Interviewer: The target is peptide deformylase from the Parcubacteria group, an enzyme that removes the formyl group from new proteins. Its sequence is: MPKRPVIHEPHRVLRAVAAEVPRTEIQSPEIRELIRDMKATLAAAPDGVGLAAPQIGVSRRIFLVSEEANAIASGAARGTDPEIPKHEWEQRVFINPVFTKRSRTKRGMPEGCLSVPGKYGSIARPDKVYLEWYDEIGAAHGRGFSKFFARVLQHEMDHLDGILIIDRAKEMRDVEA

The starting minibinder is: NKMKKILSRYDGAVLYILASKNPDIYEKVAKNYKNAKSLDPDKFSEKERMEIFEDLLREVAKQ

Predicted complex (target, then binder):
Amino acid sequence: MPKRPVIHEPHRVLRAVAAEVPRTEIQSPEIRELIRDMKATLAAAPDGVGLAAPQIGVSRRIFLVSEEANAIASGAARGTDPEIPKHEWEQRVFINPVFTKRSRTKRGMPEGCLSVPGKYGSIARPDKVYLEWYDEIGAAHGRGFSKFFARVLQHEMDHLDGILIIDRAKEMRDVEA
Amino acid sequence: NKMKKILSRYDGAVLYILASKNPDIYEKVAKNYKNAKSLDPDKFSEKERMEIFEDLLREVAKQ
């Protein structure tokens, strides 16, 4: 089973700045296997919409976002259609992602993290971003994202930079407190 | 702790995700707040979003 355990803070791999994947290596057996393992891990996470490679112990600049994030972003969470089973969502691959624009306007929203279980806090993030990245076949992409989806991208990017929600939230809270 | 177990399953913008998974409970919780003419989390203040998330988590944990 290619699923890998999600690593919890404290761990050195969560704090490293992840290495880029050279363009010529994007379709290598190593990177294909890593992406397969990440997809299996995210698919097995009942309520996660994203996963970064450092969260499964690999210091590479790759993260996933489930297409479920698009359904959530479109307003399905506000009493619209029933949920699709987690394992049926396709997962979008972001290799060597870079934000080239961020809005000045920020919004605080509660965030949690698979790698920091039992904790949450409000984190102010730009409302809009422009992202450039490569997909798993090595094709280049660039587009803008806003609101929920922009927040997911920024959360996952932080993992690539060794940043966790405990670094950004002004008031970290524990469900046991 | 049931709330801790629930929270440990979520990643990212947890209010949106938890509300997505529990739309009827979210509607009940969110309607108790001032200016709840829209249930869009973006239409609440930062303080309200934290309070709504905490109430939602608590209600979901009662399952």

Where does it sit?

Designer: A binder loop enters the cleft around target Cys113 and Leu114, while helices cover the neighbouring strands. All structures and binding effects here are computational judgments, not measurements. Swapped residues are the binder's; whatever they touch is the target's.

Interviewer: The first trial puts isoleucine in place of Ser8, which touches Pro117, and alanine in place of Arg49, which meets Arg107, Gly108 and Met109. Does binding improve?

Designer: It is predicted to be neither better nor worse, so the working design stands. Ile8 keeps Pro117 and Ala49 only Met109. Removing repulsion from Arg107 may offset the lost hydrogen bond to Gly108.

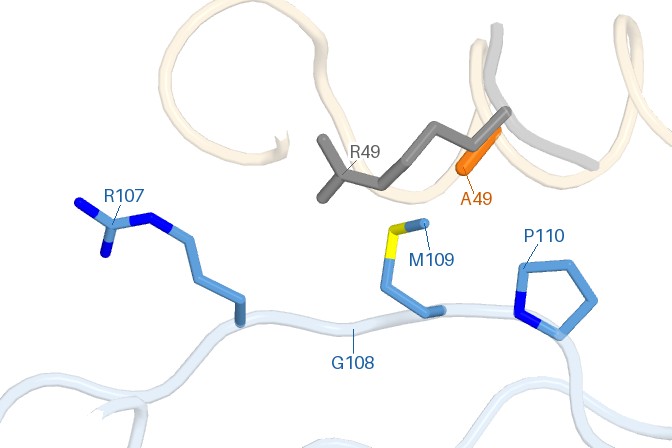
Alanine in place of Arg49 near target Arg107 and Met109, with old side chains gray, new ones orange and target residues blue. Dashes in these pictures mark polar contacts in a single prediction; only those that persist from model to model count as bonds in the text.

Interviewer: Next, glutamine replaces Asn1, grazing Val175 and Glu176, and serine replaces Val14, against Pro110 and Glu111. Is affinity gained or lost?

Designer: Predicted affinity is conserved, and neither swap stays. Ser14 keeps the backbone bond to Pro110, and a new hydrogen bond to Gly112 perhaps compensates for lost packing.

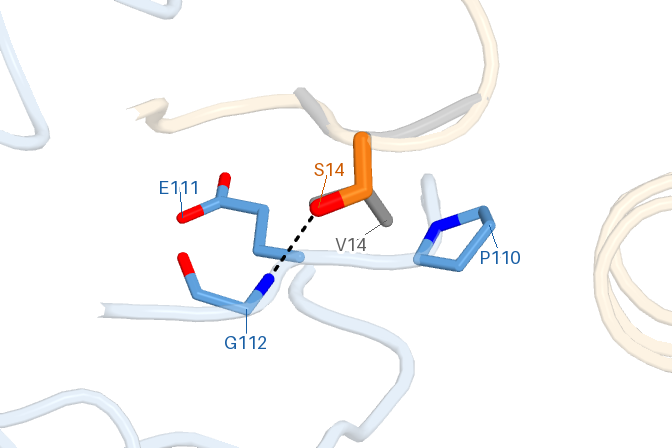
Serine in place of Val14, beside target Pro110, Glu111 and Gly112.

Interviewer: Glutamate replaces Asp11, which touches Cys113 and Leu114, and asparagine replaces Ala13, against Phe148 and Arg151. More or less avid binding?

Designer: Far more avid, by prediction, and both enter the working design. Glu11 adds hydrogen bonds to Gln55, His155 and His159, while Asn13 adds Met109. Glutamate's extra carbon probably lets its carboxylate reach this polar cluster, though the swaps come together.

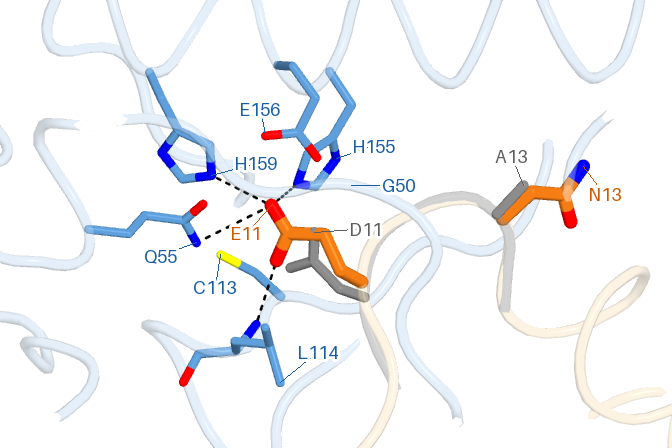
Glutamate in place of Asp11, from the swap paired with Asn13, near target Gln55, His155 and His159.

Interviewer: Aspartates replace Glu11 in that cluster and Ser8, now bonded to Gly118. Serine replaces Asp40, grazing Ala77, and asparagine replaces Asp42, which meets Arg107 and Lys147. What happens to binding strength?

Designer: It is expected to weaken greatly. Asp11 loses Gln55 and His159, and Asn42 lacks the Lys147 salt bridge. Shorter reach is a likely contributor.

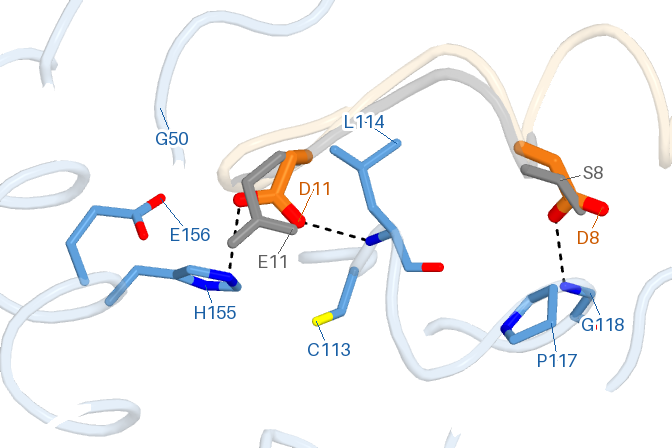
Aspartates in place of Glu11 and Ser8, near target Leu114, His155 and Gly118.

Interviewer: Tryptophan replaces Pro41, which has no steady contact, and glutamine replaces Met50, lying across Pro110, Tyr120, Gly121, Ser122 and Arg173. Where does this variant stand?

Designer: Far behind the working design in predicted binding. Trp41 reaches Met109, but Gln50 retains only Tyr120 and Arg173. That patch probably prefers a flexible nonpolar chain, although the bulky tryptophan could also hurt.

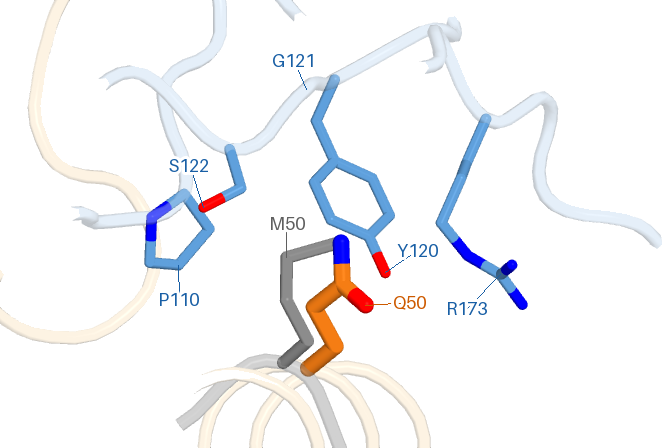
Glutamine in place of Met50, beside target Pro110, Tyr120 and Arg173.

Interviewer: Alanine replaces Met3, on Val175, and aspartate replaces Glu11 in its cluster. Serines replace Val14, on Pro110, and Asn35, which lacks steady contacts. An improvement?

Designer: No, a predicted regression. Ala3 merely brushes Val175, and Asp11 again misses Gln55 and His159. Since Ser14 seems tolerated earlier, suspicion falls mainly on those shortened side chains.

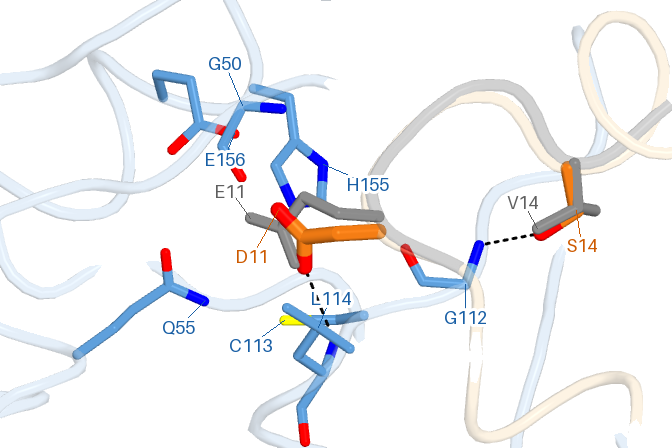
Aspartate in place of Glu11 and serine in place of Val14, near target Gln55, His155 and Gly112.

Interviewer: Isoleucines replace Leu7, nestled against Gly118, Lys119, Tyr120 and Val175, and Ser8, on Pro117 and Gly118. Does affinity rise or fall?

Designer: Modelled affinity falls. Ile7 has no steady contact, and Ile8 loses the Gly118 hydrogen bond. Ile8 appears harmless in the first trial, so branching near the backbone at position 7 may be the poorer fit.

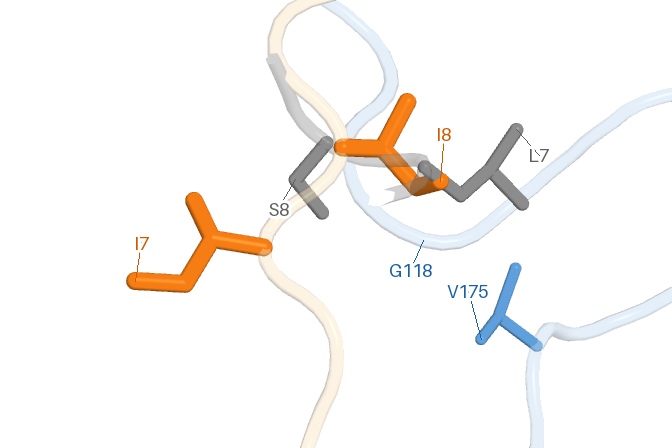
Isoleucines in place of Leu7 and Ser8 near target Gly118 and Val175, with the old binder overlaid on the new pose.

Interviewer: Isoleucine replaces Met3, on Val175; glutamate replaces Ile17, on Phe148; and threonine replaces Phe53, on Pro110 and Tyr120. More avid or less?

Designer: About equally avid in the prediction, so none is kept. Each retains those partners, suggesting some freedom at these positions.

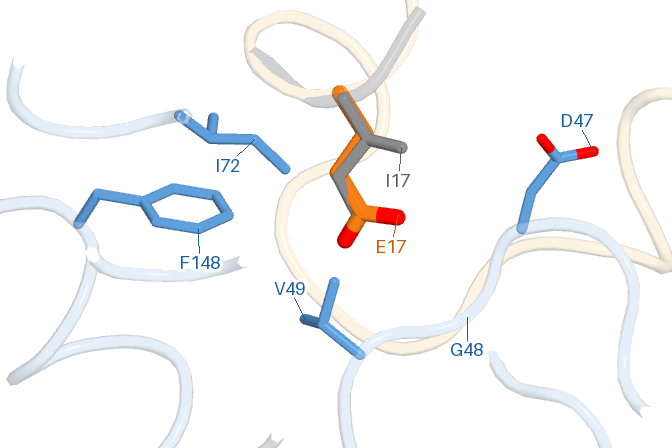
Glutamate in place of Ile17, near target Val49, Ile72 and Phe148.

Interviewer: Arginine replaces Asn13, which touches Met109, Phe148 and Arg151. Leucine replaces Val14 and isoleucine replaces Leu15, both on Pro110. What would you expect?

Designer: Much weaker predicted binding. The binder cannot be placed reliably, so contacts offer no explanation. A long positive chain beside Arg151 might crowd and repel.

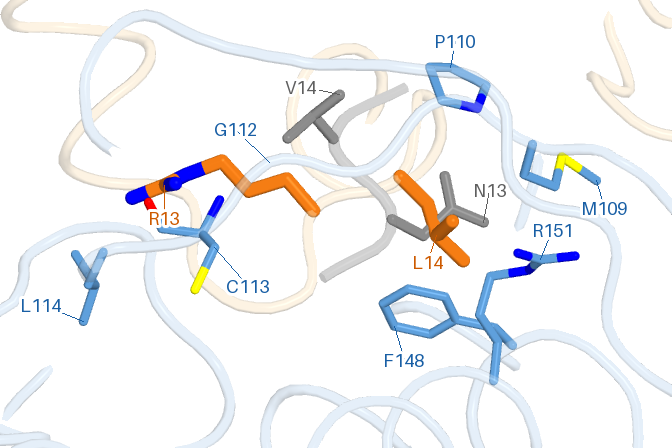
Arginine in place of Asn13 and leucine in place of Val14, near target Pro110, Phe148 and Arg151.

Interviewer: Tyrosine replaces Glu11 in the cleft, and phenylalanine replaces Leu15, on Pro110. Glycine replaces Lys21, paired with Asp47 and Glu68, and glutamate replaces Asp42, paired with Lys147. Ahead or behind?

Designer: Far behind, as computed, again without a trustworthy pose. Tyrosine may not fit the polar pocket, and glycine cannot form salt bridges, but no cause is isolated.

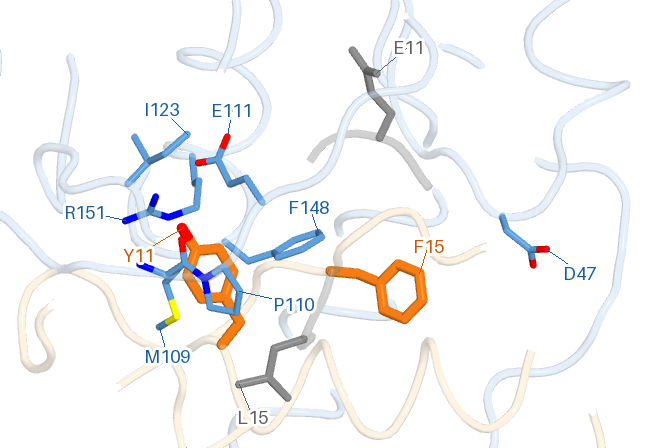
Tyrosine in place of Glu11 and phenylalanine in place of Leu15, overlaid on the earlier pose near target Pro110 and Phe148.

Interviewer: Phenylalanine replaces Tyr10, on Asp47, and glutamate replaces Tyr16, on Ile72, Ala76, Met109 and Phe148. Alanine replaces Ser20, on Ile72, and lysine replaces Asp55, which lacks steady contacts. Is that an improvement?

Designer: Yes, a predicted improvement, and all four join the working design. Phe10 gains a backbone bond to Leu114, Glu16 pairs with Arg78, and Ala20 keeps Ile72. The new polar contacts may help, as may alanine's preference for helices.

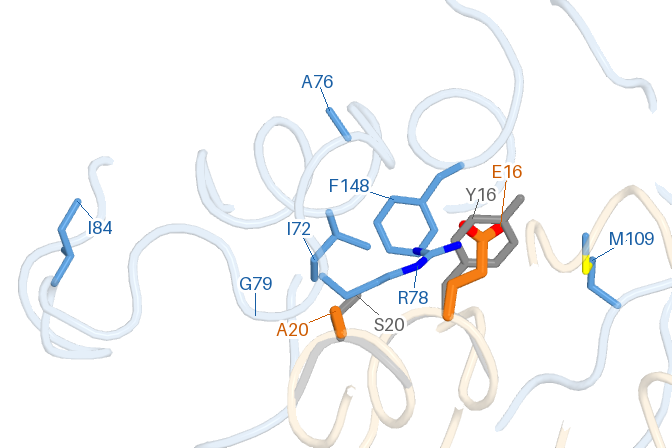
Glutamate in place of Tyr16 and alanine in place of Ser20, near target Ile72, Arg78 and Phe148.

Interviewer: Leucines replace Ser8, bonded to Gly118, and Phe53, on Pro110 and Tyr120. Asparagine replaces Glu54, bonded to Tyr120 and Arg173. A gain or a loss?

Designer: A large loss of predicted affinity. Leu53 keeps its partners, but Leu8 gives up its hydrogen bond, and Asn54 loses both its hydrogen bond and its salt bridge. Those missing polar links plausibly contribute.

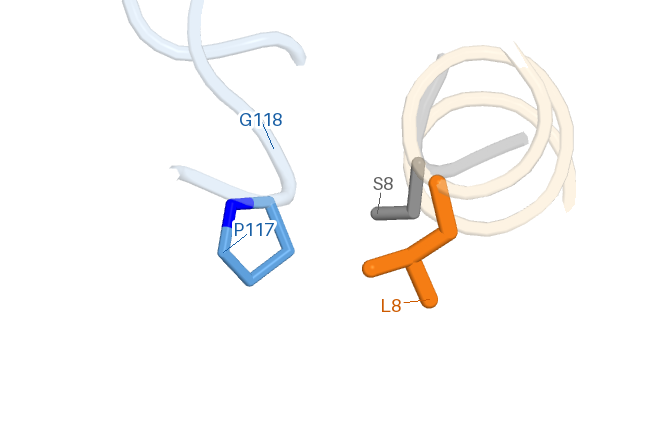
Leucine in place of Ser8, beside target Pro117 and Gly118.

Interviewer: Leucine replaces Glu11 in the polar cluster. Isoleucines replace Phe10, on Asp47 and Leu114; Val14, on Pro110 and Glu111; and Glu16, on Arg78 and Phe148. How avidly does this bind?

Designer: Far less avidly, the prediction says. Leu11 makes no hydrogen bonds, Ile10 loses Leu114 and Ile16 loses Arg78. Ile14 packs more widely, but apparently cannot compensate.

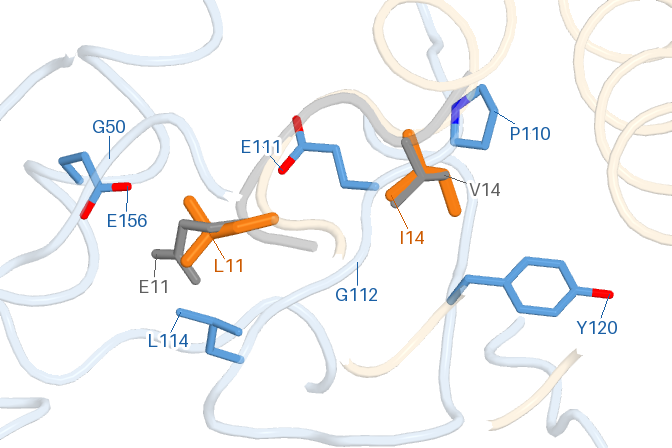
Leucine in place of Glu11 and isoleucine in place of Val14, near target Gly50, Leu114 and Tyr120.

Interviewer: Serine replaces Asn1, grazing Glu176 and Ala177; asparagine replaces Ser8, on Pro117 and Gly118; and glycine replaces Asn13, on Phe148 and Arg151. What does that do to binding?

Designer: It probably strengthens it, and the working design takes all three. Ser1 rests on Ala177, Asn8 preserves the Gly118 bond, and Gly13 only skims the target. Glu16 now touches Met109, without its Arg78 bridge. The contacts don't explain the gain well, though glycine may relax the loop.

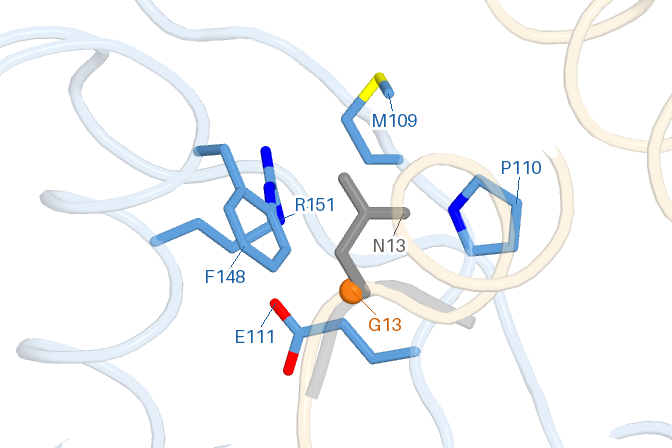
Glycine in place of Asn13, near target Pro110, Phe148 and Arg151.

Interviewer: Valine replaces Arg9, paired with Asp47, and asparagine replaces Val14, on Pro110 and Glu111. Isoleucine replaces Glu16, on Met109 and Phe148, and tryptophan replaces Asp42, paired with Lys147. Where does this stand?

Designer: Far behind in modelled binding. Ile16 keeps its partners, Asn14 bonds to Gly112 and Trp42 spreads widely, yet both salt bridges vanish. Charge pairing may matter more here than added surface.

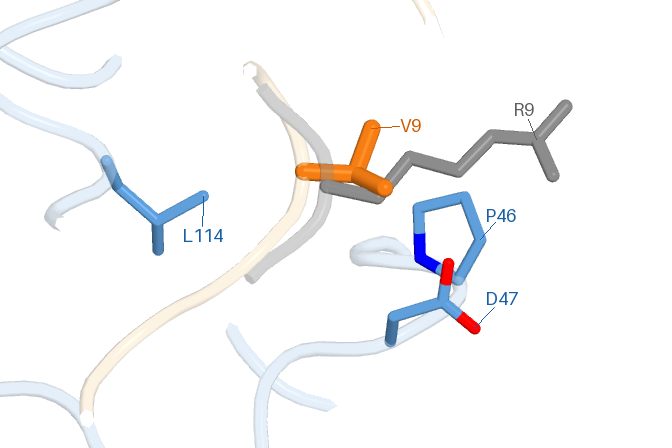
Valine in place of Arg9, near target Pro46 and Asp47.

Interviewer: Tryptophan replaces Phe10, on Asp47 and Leu114, and leucine replaces Glu16, on Met109 and Phe148. Serine replaces Asp42, paired with Lys147, and glutamate replaces Arg49, along Arg107, Gly108 and Met109. Any improvement?

Designer: No, a large predicted regression. Trp10 bonds to Asp47 and Glu49 pairs with Arg107, but their predecessors' bonds to Leu114 and Gly108 disappear, as does the Lys147 bridge. The larger ring may disturb the loop.

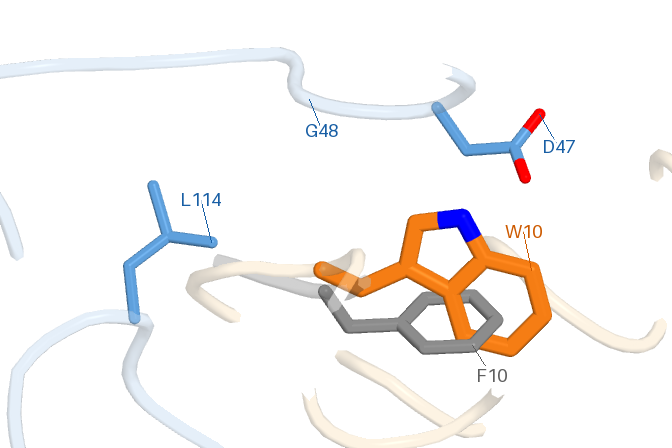
Tryptophan in place of Phe10, near target Asp47, Gly48 and Leu114.

Interviewer: Which design is best overall?

Designer: The one carrying Ser1, Asn8, Phe10, Glu11, Gly13, Glu16, Ala20 and Lys55, predicted to bind far better than the start: SKMKKILNRFEGGVLEILAAKNPDIYEKVAKNYKNAKSLDPDKFSEKERMEIFEKLLREVAKQ

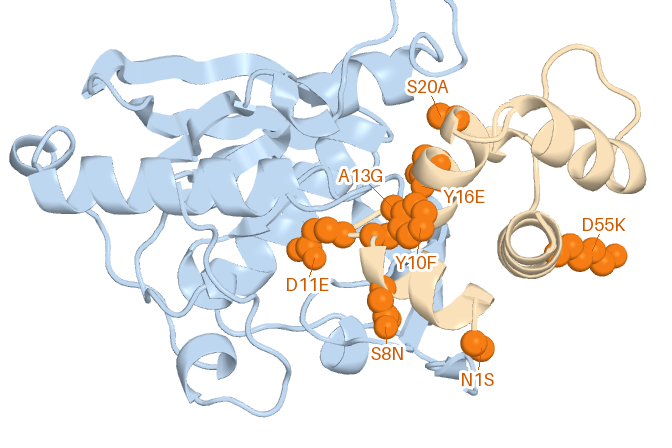
The final complex, with the target pale blue, the binder pale orange and changed side chains as orange spheres.

Interviewer: What does this target want from a binder?

Designer: The predictions favor glutamate at binder position 11, reaching target Gln55, His155 and His159. Around it, they favor a small residue at 13 and backbone bonds from Phe10, Gly12 and Val14 to target Leu114, Gly112 and Pro110. Binder Leu7 and Met50 supply nonpolar packing around target Tyr120, while a small polar residue at 8 bonds to Gly118. Binder Arg9, Lys21, Asp42 and Glu54 supply complementary charges.

Most swaps come in groups, so individual credit is tentative. Still, the predictions argue against shorter, nonpolar or aromatic residues at 11, arginine at 13, isoleucine at 7, and trading salt bridges for bulk.